The target is a Fis family transcriptional regulator from Gammaproteobacteria.

Target sequence: MIVKEEIAITLRAVRELKGVRPDALAGAISQNNLSMIEQGKTLATLSTLLKVAECLDMHILSLLALALAQRTQDTPEHELQKALEDVRRFRDAGGLQTMEHQKQDGELKKRARGTKANLENVQAVLKLKELGKTQKEAARDLGLPATTVHRYWTKG

Starting binder sequence: SSYRDEALRRMRERFERIAERFRARSRNRGLLRELDEALDEARRYIDAGDASGVYRVKYQMRQLIRRLEAQ

All the structures and outcomes described here are computed by a model, and none has been measured in an experiment.

What happens when the binder's lysine 58 is changed to asparagine? The mutant is far more likely to bind, by the model. The starting design has no reliable placement on the target, whereas the mutant docks with Asn58, in its third helix, hydrogen bonded to the backbone of the target's Glu54 and Cys55. These residues lie near the end of a target helix, where backbone carbonyls often lack partners, and a short amide probably serves them better than a long, flexible lysine. This mutant becomes the reference, the design on which further edits are made and against which they are judged.

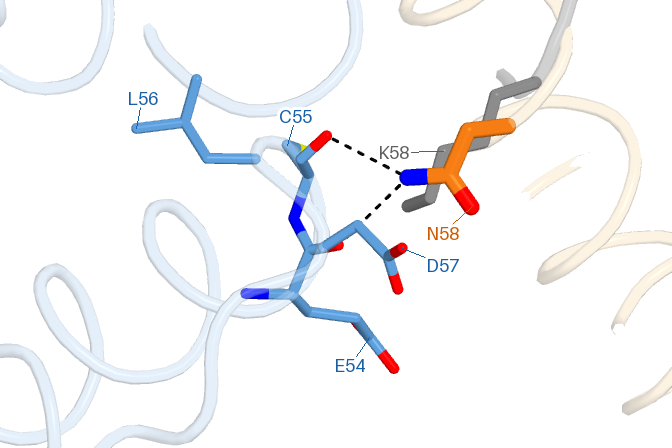
Lysine 58 to asparagine beside the target's Glu54, Cys55, Leu56 and Asp57, with the old side chain gray, the new one orange and target residues blue. Here and below, any dashes link polar atoms that lie close in one sampled model; the text counts only contacts that most of the models share.

How does the binder fare with tyrosine 3 to tryptophan, alanine 51 to lysine, arginine 56 to glutamine and arginine 62 to leucine? It falls far behind in the prediction, and the model can no longer place it with confidence. In the reference, Tyr3 rests against the target's Leu17 and Lys18, and Ala51 against its Gly19, so larger side chains may crowd these spots. Arg62 forms salt bridges with the target's Glu54 and Asp57 and a hydrogen bond to the Glu54 backbone, none of which a leucine side chain can supply. Removing Arg56 should ease repulsion from the target's nearby Arg21, but any benefit is hidden. No single edit can be blamed, and all are dropped.

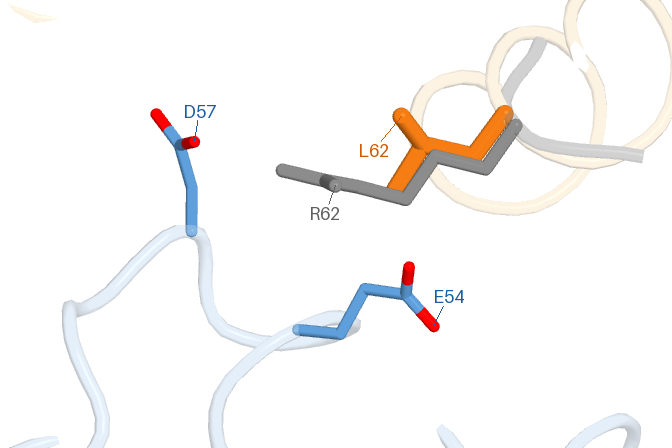
Arginine 62 to leucine near the target's Glu54 and Asp57, with the mutant laid onto the reference's pose.

What about valine 54 to alanine, in the binder's third helix? This edit is predicted to boost binding. Neither side chain holds a steady contact with the target, but the neighboring binder residue Tyr55 now reaches the target's Asp57. Alanine suits a helix better than branched valine does, so it may help this stretch settle against the target. The mutant is the new reference.

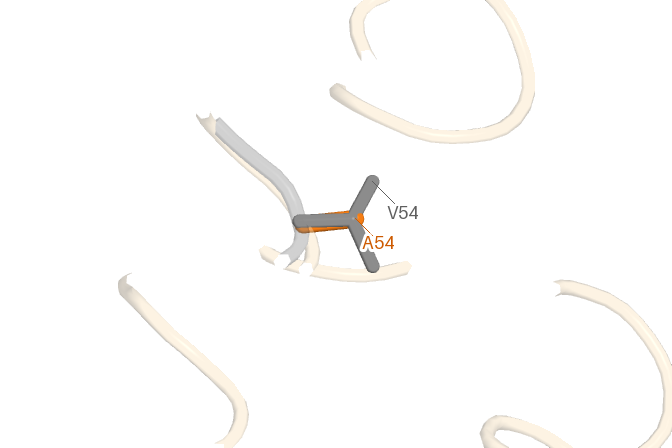
Valine 54 to alanine, with no target residue near enough to be drawn.

Do arginine 10 to alanine and glutamate 37 to arginine make a difference? Together they leave the prediction about where it was. The positions lie in the binder's first and second helices, and neither engages the target steadily before or after, which probably explains why the altered charges matter little. The reference stays.

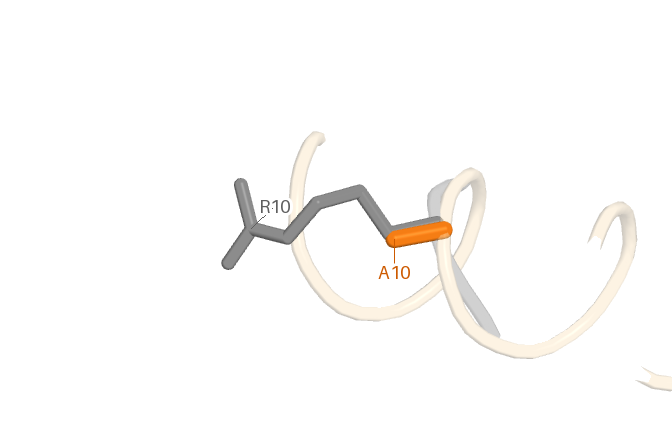
Arginine 10 to alanine, with no target residue close enough to show.

What comes of changing the binder's tyrosine 55 to phenylalanine? The mutant underperforms in silico. Both rings lie against the target's Lys18, Val20, Leu56 and Asp57, so the differences appear elsewhere: the binder's Arg4 loses touch with the target's Gly19, and its Met11 with Asp57, while its Ala7 gains a contact with Lys18. The tyrosine hydroxyl may suit the polar rim of this patch and help position the first helix, though that is an inference. Tyrosine is retained.

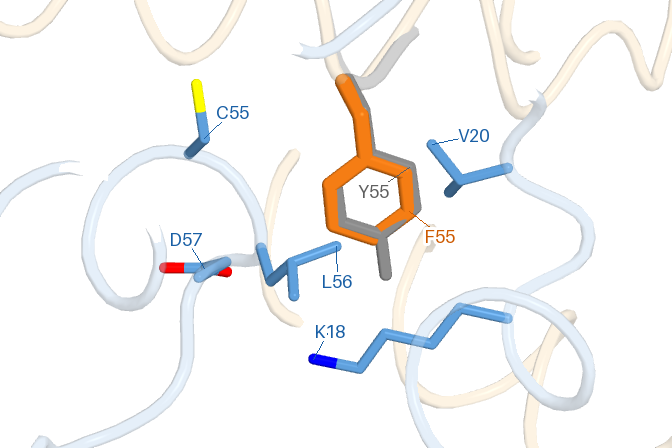
Tyrosine 55 to phenylalanine among the target's Lys18, Val20, Cys55, Leu56 and Asp57.

How does a mutant with glutamate 6 to alanine, phenylalanine 15 to leucine, glutamine 60 to glutamate and isoleucine 65 to alanine compare? It comes out ahead in the prediction. None of these positions, in the binder's first and third helices, has a lasting contact with the target in either design. Elsewhere, the binder's Ala7 meets the target's Lys18 and its Tyr59 meets Lys51, while its Arg62 gives up the hydrogen bond to the target's Glu54 backbone. A small adjustment in how the helices sit is plausible, but the credit cannot be divided. All four edits pass into the reference.

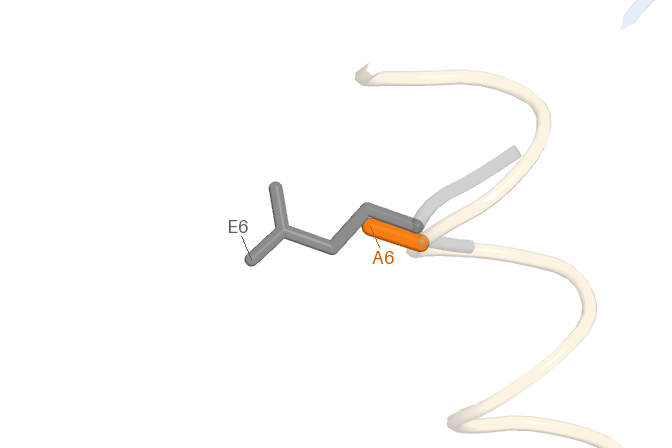
Glutamate 6 to alanine, with no target residue in drawing range.

Does glutamine 71 to serine change anything? The model sees essentially no difference. This is the binder's last residue, in a loop beyond the third helix, and neither polar side chain settles on the target. The edit is not kept.

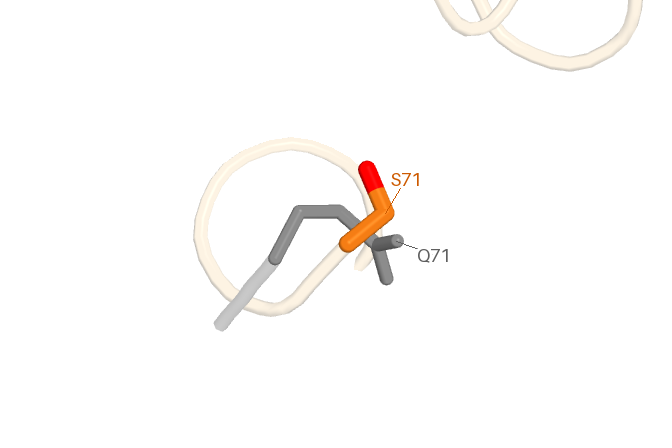
Glutamine 71 to serine, with no target residue nearby to draw.

What follows from methionine 11 to leucine together with methionine 61 to isoleucine? The pair is expected to help. In the binder's first helix, Leu11 still leans on the target's Asp57, although the backbone hydrogen bond that Met11 made with it is gone, and the binder's Arg14 now also lies against Asp57. Position 61, in the third helix, has no steady target contact either way. Less flexible hydrophobic side chains may firm up the helical bundle, but the two edits are not tested apart. Both join the reference.

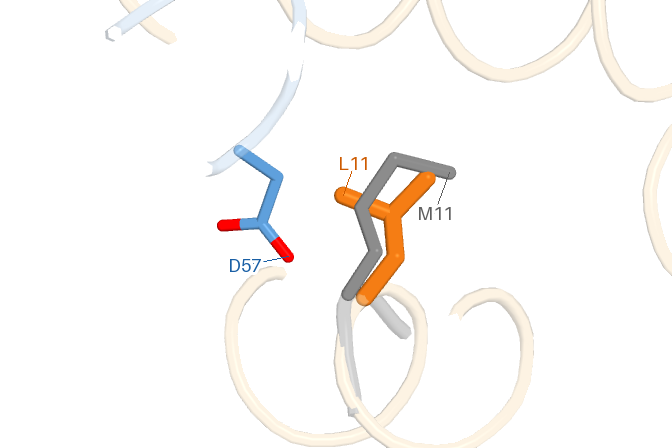
Methionine 11 to leucine next to the target's Asp57.

What does the charge reversal of the binder's arginine 21 to glutamate do? Predicted binding is much the same. This first-helix position makes no regular contact with the target under either charge, so there seems little to gain or lose. The reference keeps its arginine.

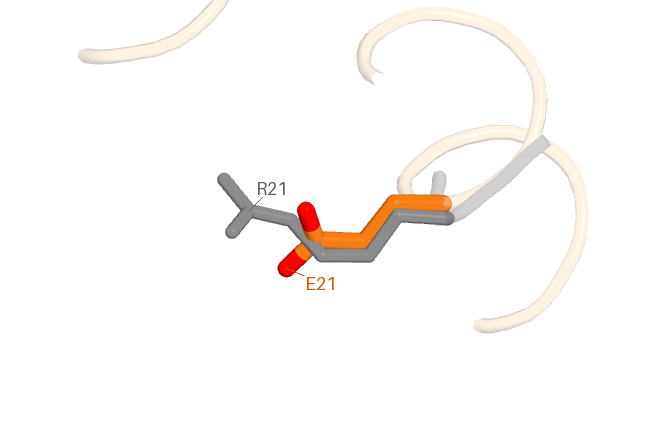
Arginine 21 to glutamate in the binder, with no target residue close enough to appear.

And arginine 14 to lysine, in the same helix? The mutant draws level with the reference in silico. Like Arg14, Lys14 lies against the target's Asp57 and forms a salt bridge with it, suggesting that a positive charge on a long side chain serves in either form. The reference is unchanged.

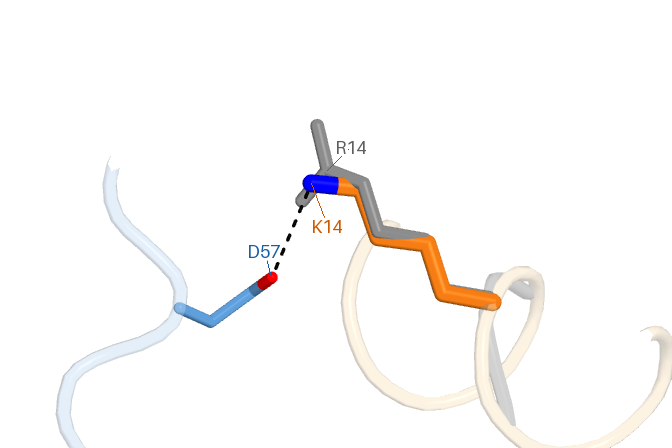
Arginine 14 to lysine beside the target's Asp57.

What if tyrosine 3 to valine, arginine 14 to lysine, arginine 56 to glutamate and tyrosine 59 to alanine are combined? The mutant is much less likely to bind, by the model, which finds no dependable docking for it. In the reference, Tyr3 covers the target's Leu17 and Lys18, Arg56 touches its Ala24, and Tyr59 spreads over its Gly27, Ala28 and Cys55. Such small target residues leave a shallow surface that a broad ring can cover and an alanine can hardly reach. Since lysine 14 is tolerated alone, suspicion falls on the two lost rings and the charge reversal at 56, without singling out any of them. The set is discarded.

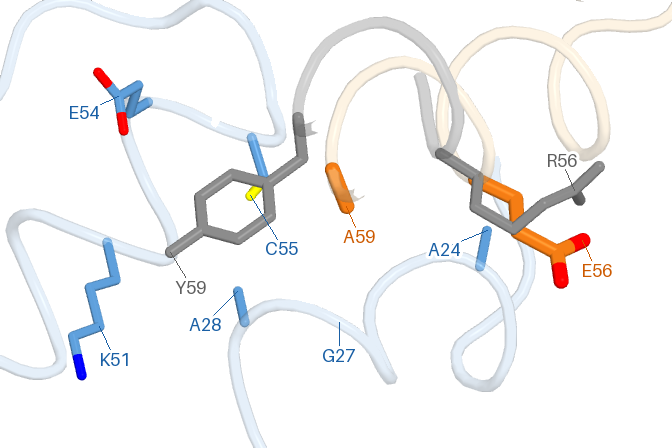
Tyrosine 59 to alanine and arginine 56 to glutamate, with the target's Ala24, Gly27, Ala28, Lys51, Glu54 and Cys55.

Where do arginine 4 to glutamine, tyrosine 55 to phenylalanine, arginine 56 to histidine and asparagine 58 to methionine leave the binder? They are predicted to diminish binding sharply. Gln4 and Phe55 keep their predecessors' contacts, and His56 stays on the target's Ala24 while adding a hydrogen bond to its backbone. Met58, however, has no stable hold on the target, and the hydrogen bonds from Asn58 to the target's Glu54 and Cys55 backbone disappear. That loss is a likely contributor, given the earlier predicted gain from asparagine, although phenylalanine 55 also lags when tried alone. None of these edits is carried forward.

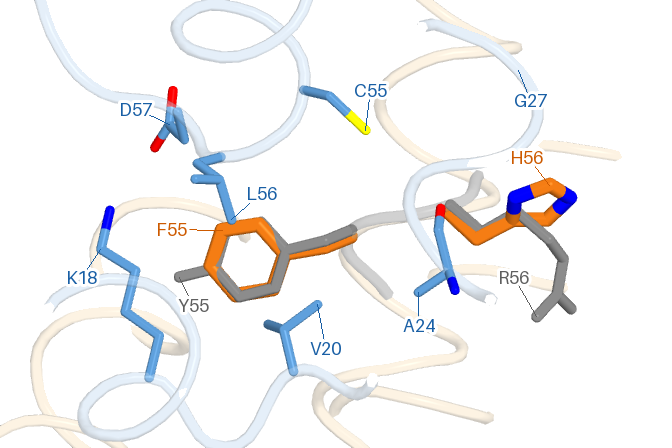
Tyrosine 55 to phenylalanine and arginine 56 to histidine, with the target's Lys18, Val20, Ala24, Gly27, Cys55, Leu56 and Asp57.

What is the effect of arginine 4 to glutamine, serine 52 to tyrosine, tyrosine 55 to isoleucine and tyrosine 59 to tryptophan? The mutant underperforms badly in silico. Tyr52 lies along the target's Arg21, Asp23 and Ala24 but lacks the serine's hydrogen bond to the Arg21 backbone. Ile55 keeps the target's Val20 and Leu56, trading Lys18 and Asp57 for Ala24 and Cys55. Trp59 adds a contact with the target's Lys51 and a hydrogen bond to its Gly27 backbone.

Meanwhile, although Gln4 still touches the target's Lys18, the binder's Tyr3 and Ala7 lose it, and its Ala51 leaves the target's Gly19. The reshaped third helix may be tipping the binder away from that edge of the site, at a cost the new contacts do not repay. The reference stands.

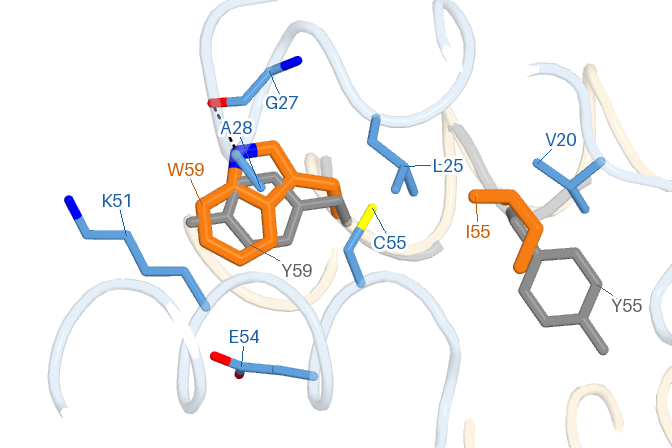
Tyrosine 59 to tryptophan and tyrosine 55 to isoleucine, with the target's Val20, Leu25, Gly27, Ala28, Lys51, Glu54 and Cys55.

Does aspartate 5 to glutamate matter? The prediction hardly moves. The edit lengthens an acidic side chain in the binder's first helix, and neither version engages the target consistently. It is not adopted.

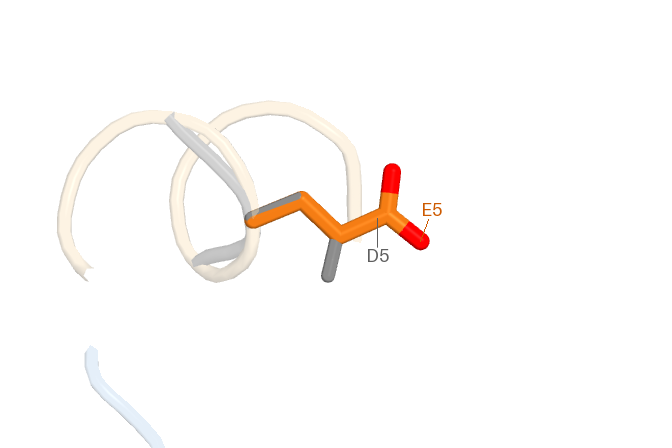
Aspartate 5 to glutamate, with no target residue near enough to include.

How about phenylalanine 22 to tyrosine? This mutant is about as likely to bind as the reference, by the model. The added hydroxyl sits on a first-helix ring that has no persistent target contact with or without it. Phenylalanine stays.

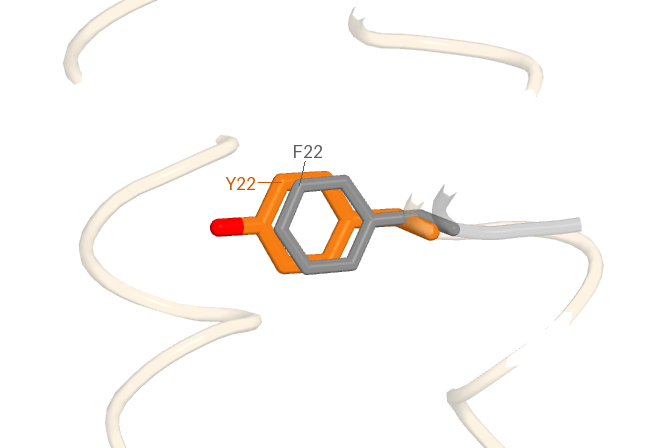
Phenylalanine 22 to tyrosine, with no target residue within drawing distance.

What happens with serine 52 to alanine, in the binder's third helix? The edit is expected to hurt a great deal. Ser52 hydrogen bonds to the backbone of Arg21 in a target loop. Ala52 still touches Arg21 but has no hydroxyl to offer, and its own backbone bonds to that of the target's Gly19 instead. The binder's Arg4 and Tyr59 gain hydrogen bonds to the target backbone at Glu16 and Gly27, respectively, while its Tyr55 loses the target's Asp57. The fit appears to shift, and since the tyrosine tried at 52 also lacks the bond to Arg21, a small, closely placed hydroxyl is probably what this loop needs. Serine remains in the reference.

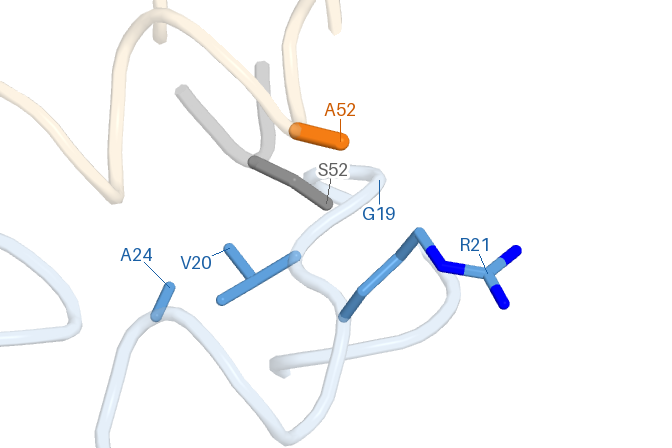
Serine 52 to alanine beside the target's Gly19, Val20, Arg21 and Ala24.

What does arginine 62 to histidine do in the binder's third helix? The mutant and the reference come out about even in the prediction. His62 stays against the target's Glu54, but the shorter, mostly uncharged side chain loses the salt bridge to its Asp57. That bridge seems dispensable, perhaps because the binder's Arg14 also pairs with Asp57. The edit is not taken up.

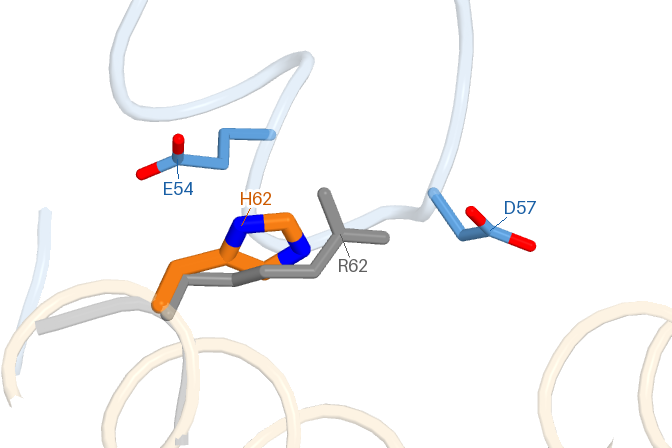
Arginine 62 to histidine near the target's Glu54 and Asp57.

Which design is best overall? It is the reference formed when leucine 11 and isoleucine 61 come in, which also carries Ala6, Leu15, Ala54, Asn58, Glu60 and Ala65. It is far more likely to bind than the starting design, by the model, and its interface is predicted with confidence.

Final binder sequence: SSYRDAALRRLRERLERIAERFRARSRNRGLLRELDEALDEARRYIDAGDASGAYRVNYEIRQLARRLEAQ

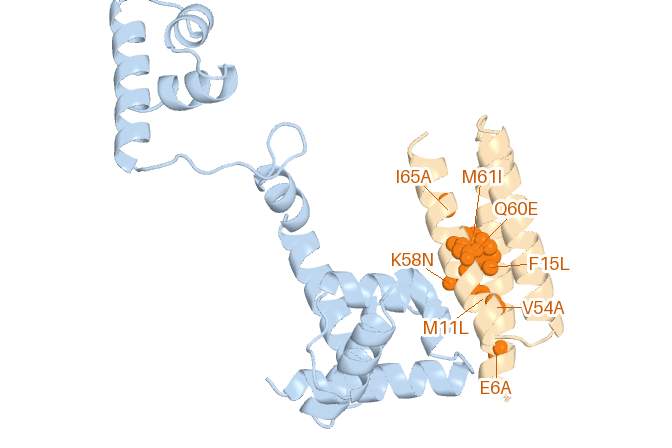
The whole final complex, with the target pale blue, the binder pale orange and side chains that differ from the start as orange spheres.

What, then, does this target want from a binder? The predictions favor a third helix with short polar side chains that meet the target's backbone: asparagine at 58 for Glu54 and Cys55, and serine at 52 for Arg21. Between them, tyrosine at 55 is preferred to phenylalanine over the target's Lys18, Val20, Leu56 and Asp57. The binder's Tyr59 covers the target's Gly27, Ala28 and Cys55, its Tyr3 lies on Leu17 and Lys18, its small Ala51 on Gly19 and its Arg56 on Ala24, though these four are only ever changed in groups.

Around the edges, the binder's Arg4 and Ala7 touch the target's Lys18. The target's acidic Asp57 and Glu54 are met by binder Leu11, arginine or lysine at 14, arginine or histidine at 62, and Arg66, which forms a salt bridge with Glu54. Behind the interface, the model prefers alanine to valine at 54, while the other edits made solely away from the target are neutral or help as a set. The predictions argue against giving up the hydrogen bonds at binder positions 52 and 58, removing the hydroxyl at 55, or resizing several contact residues at once.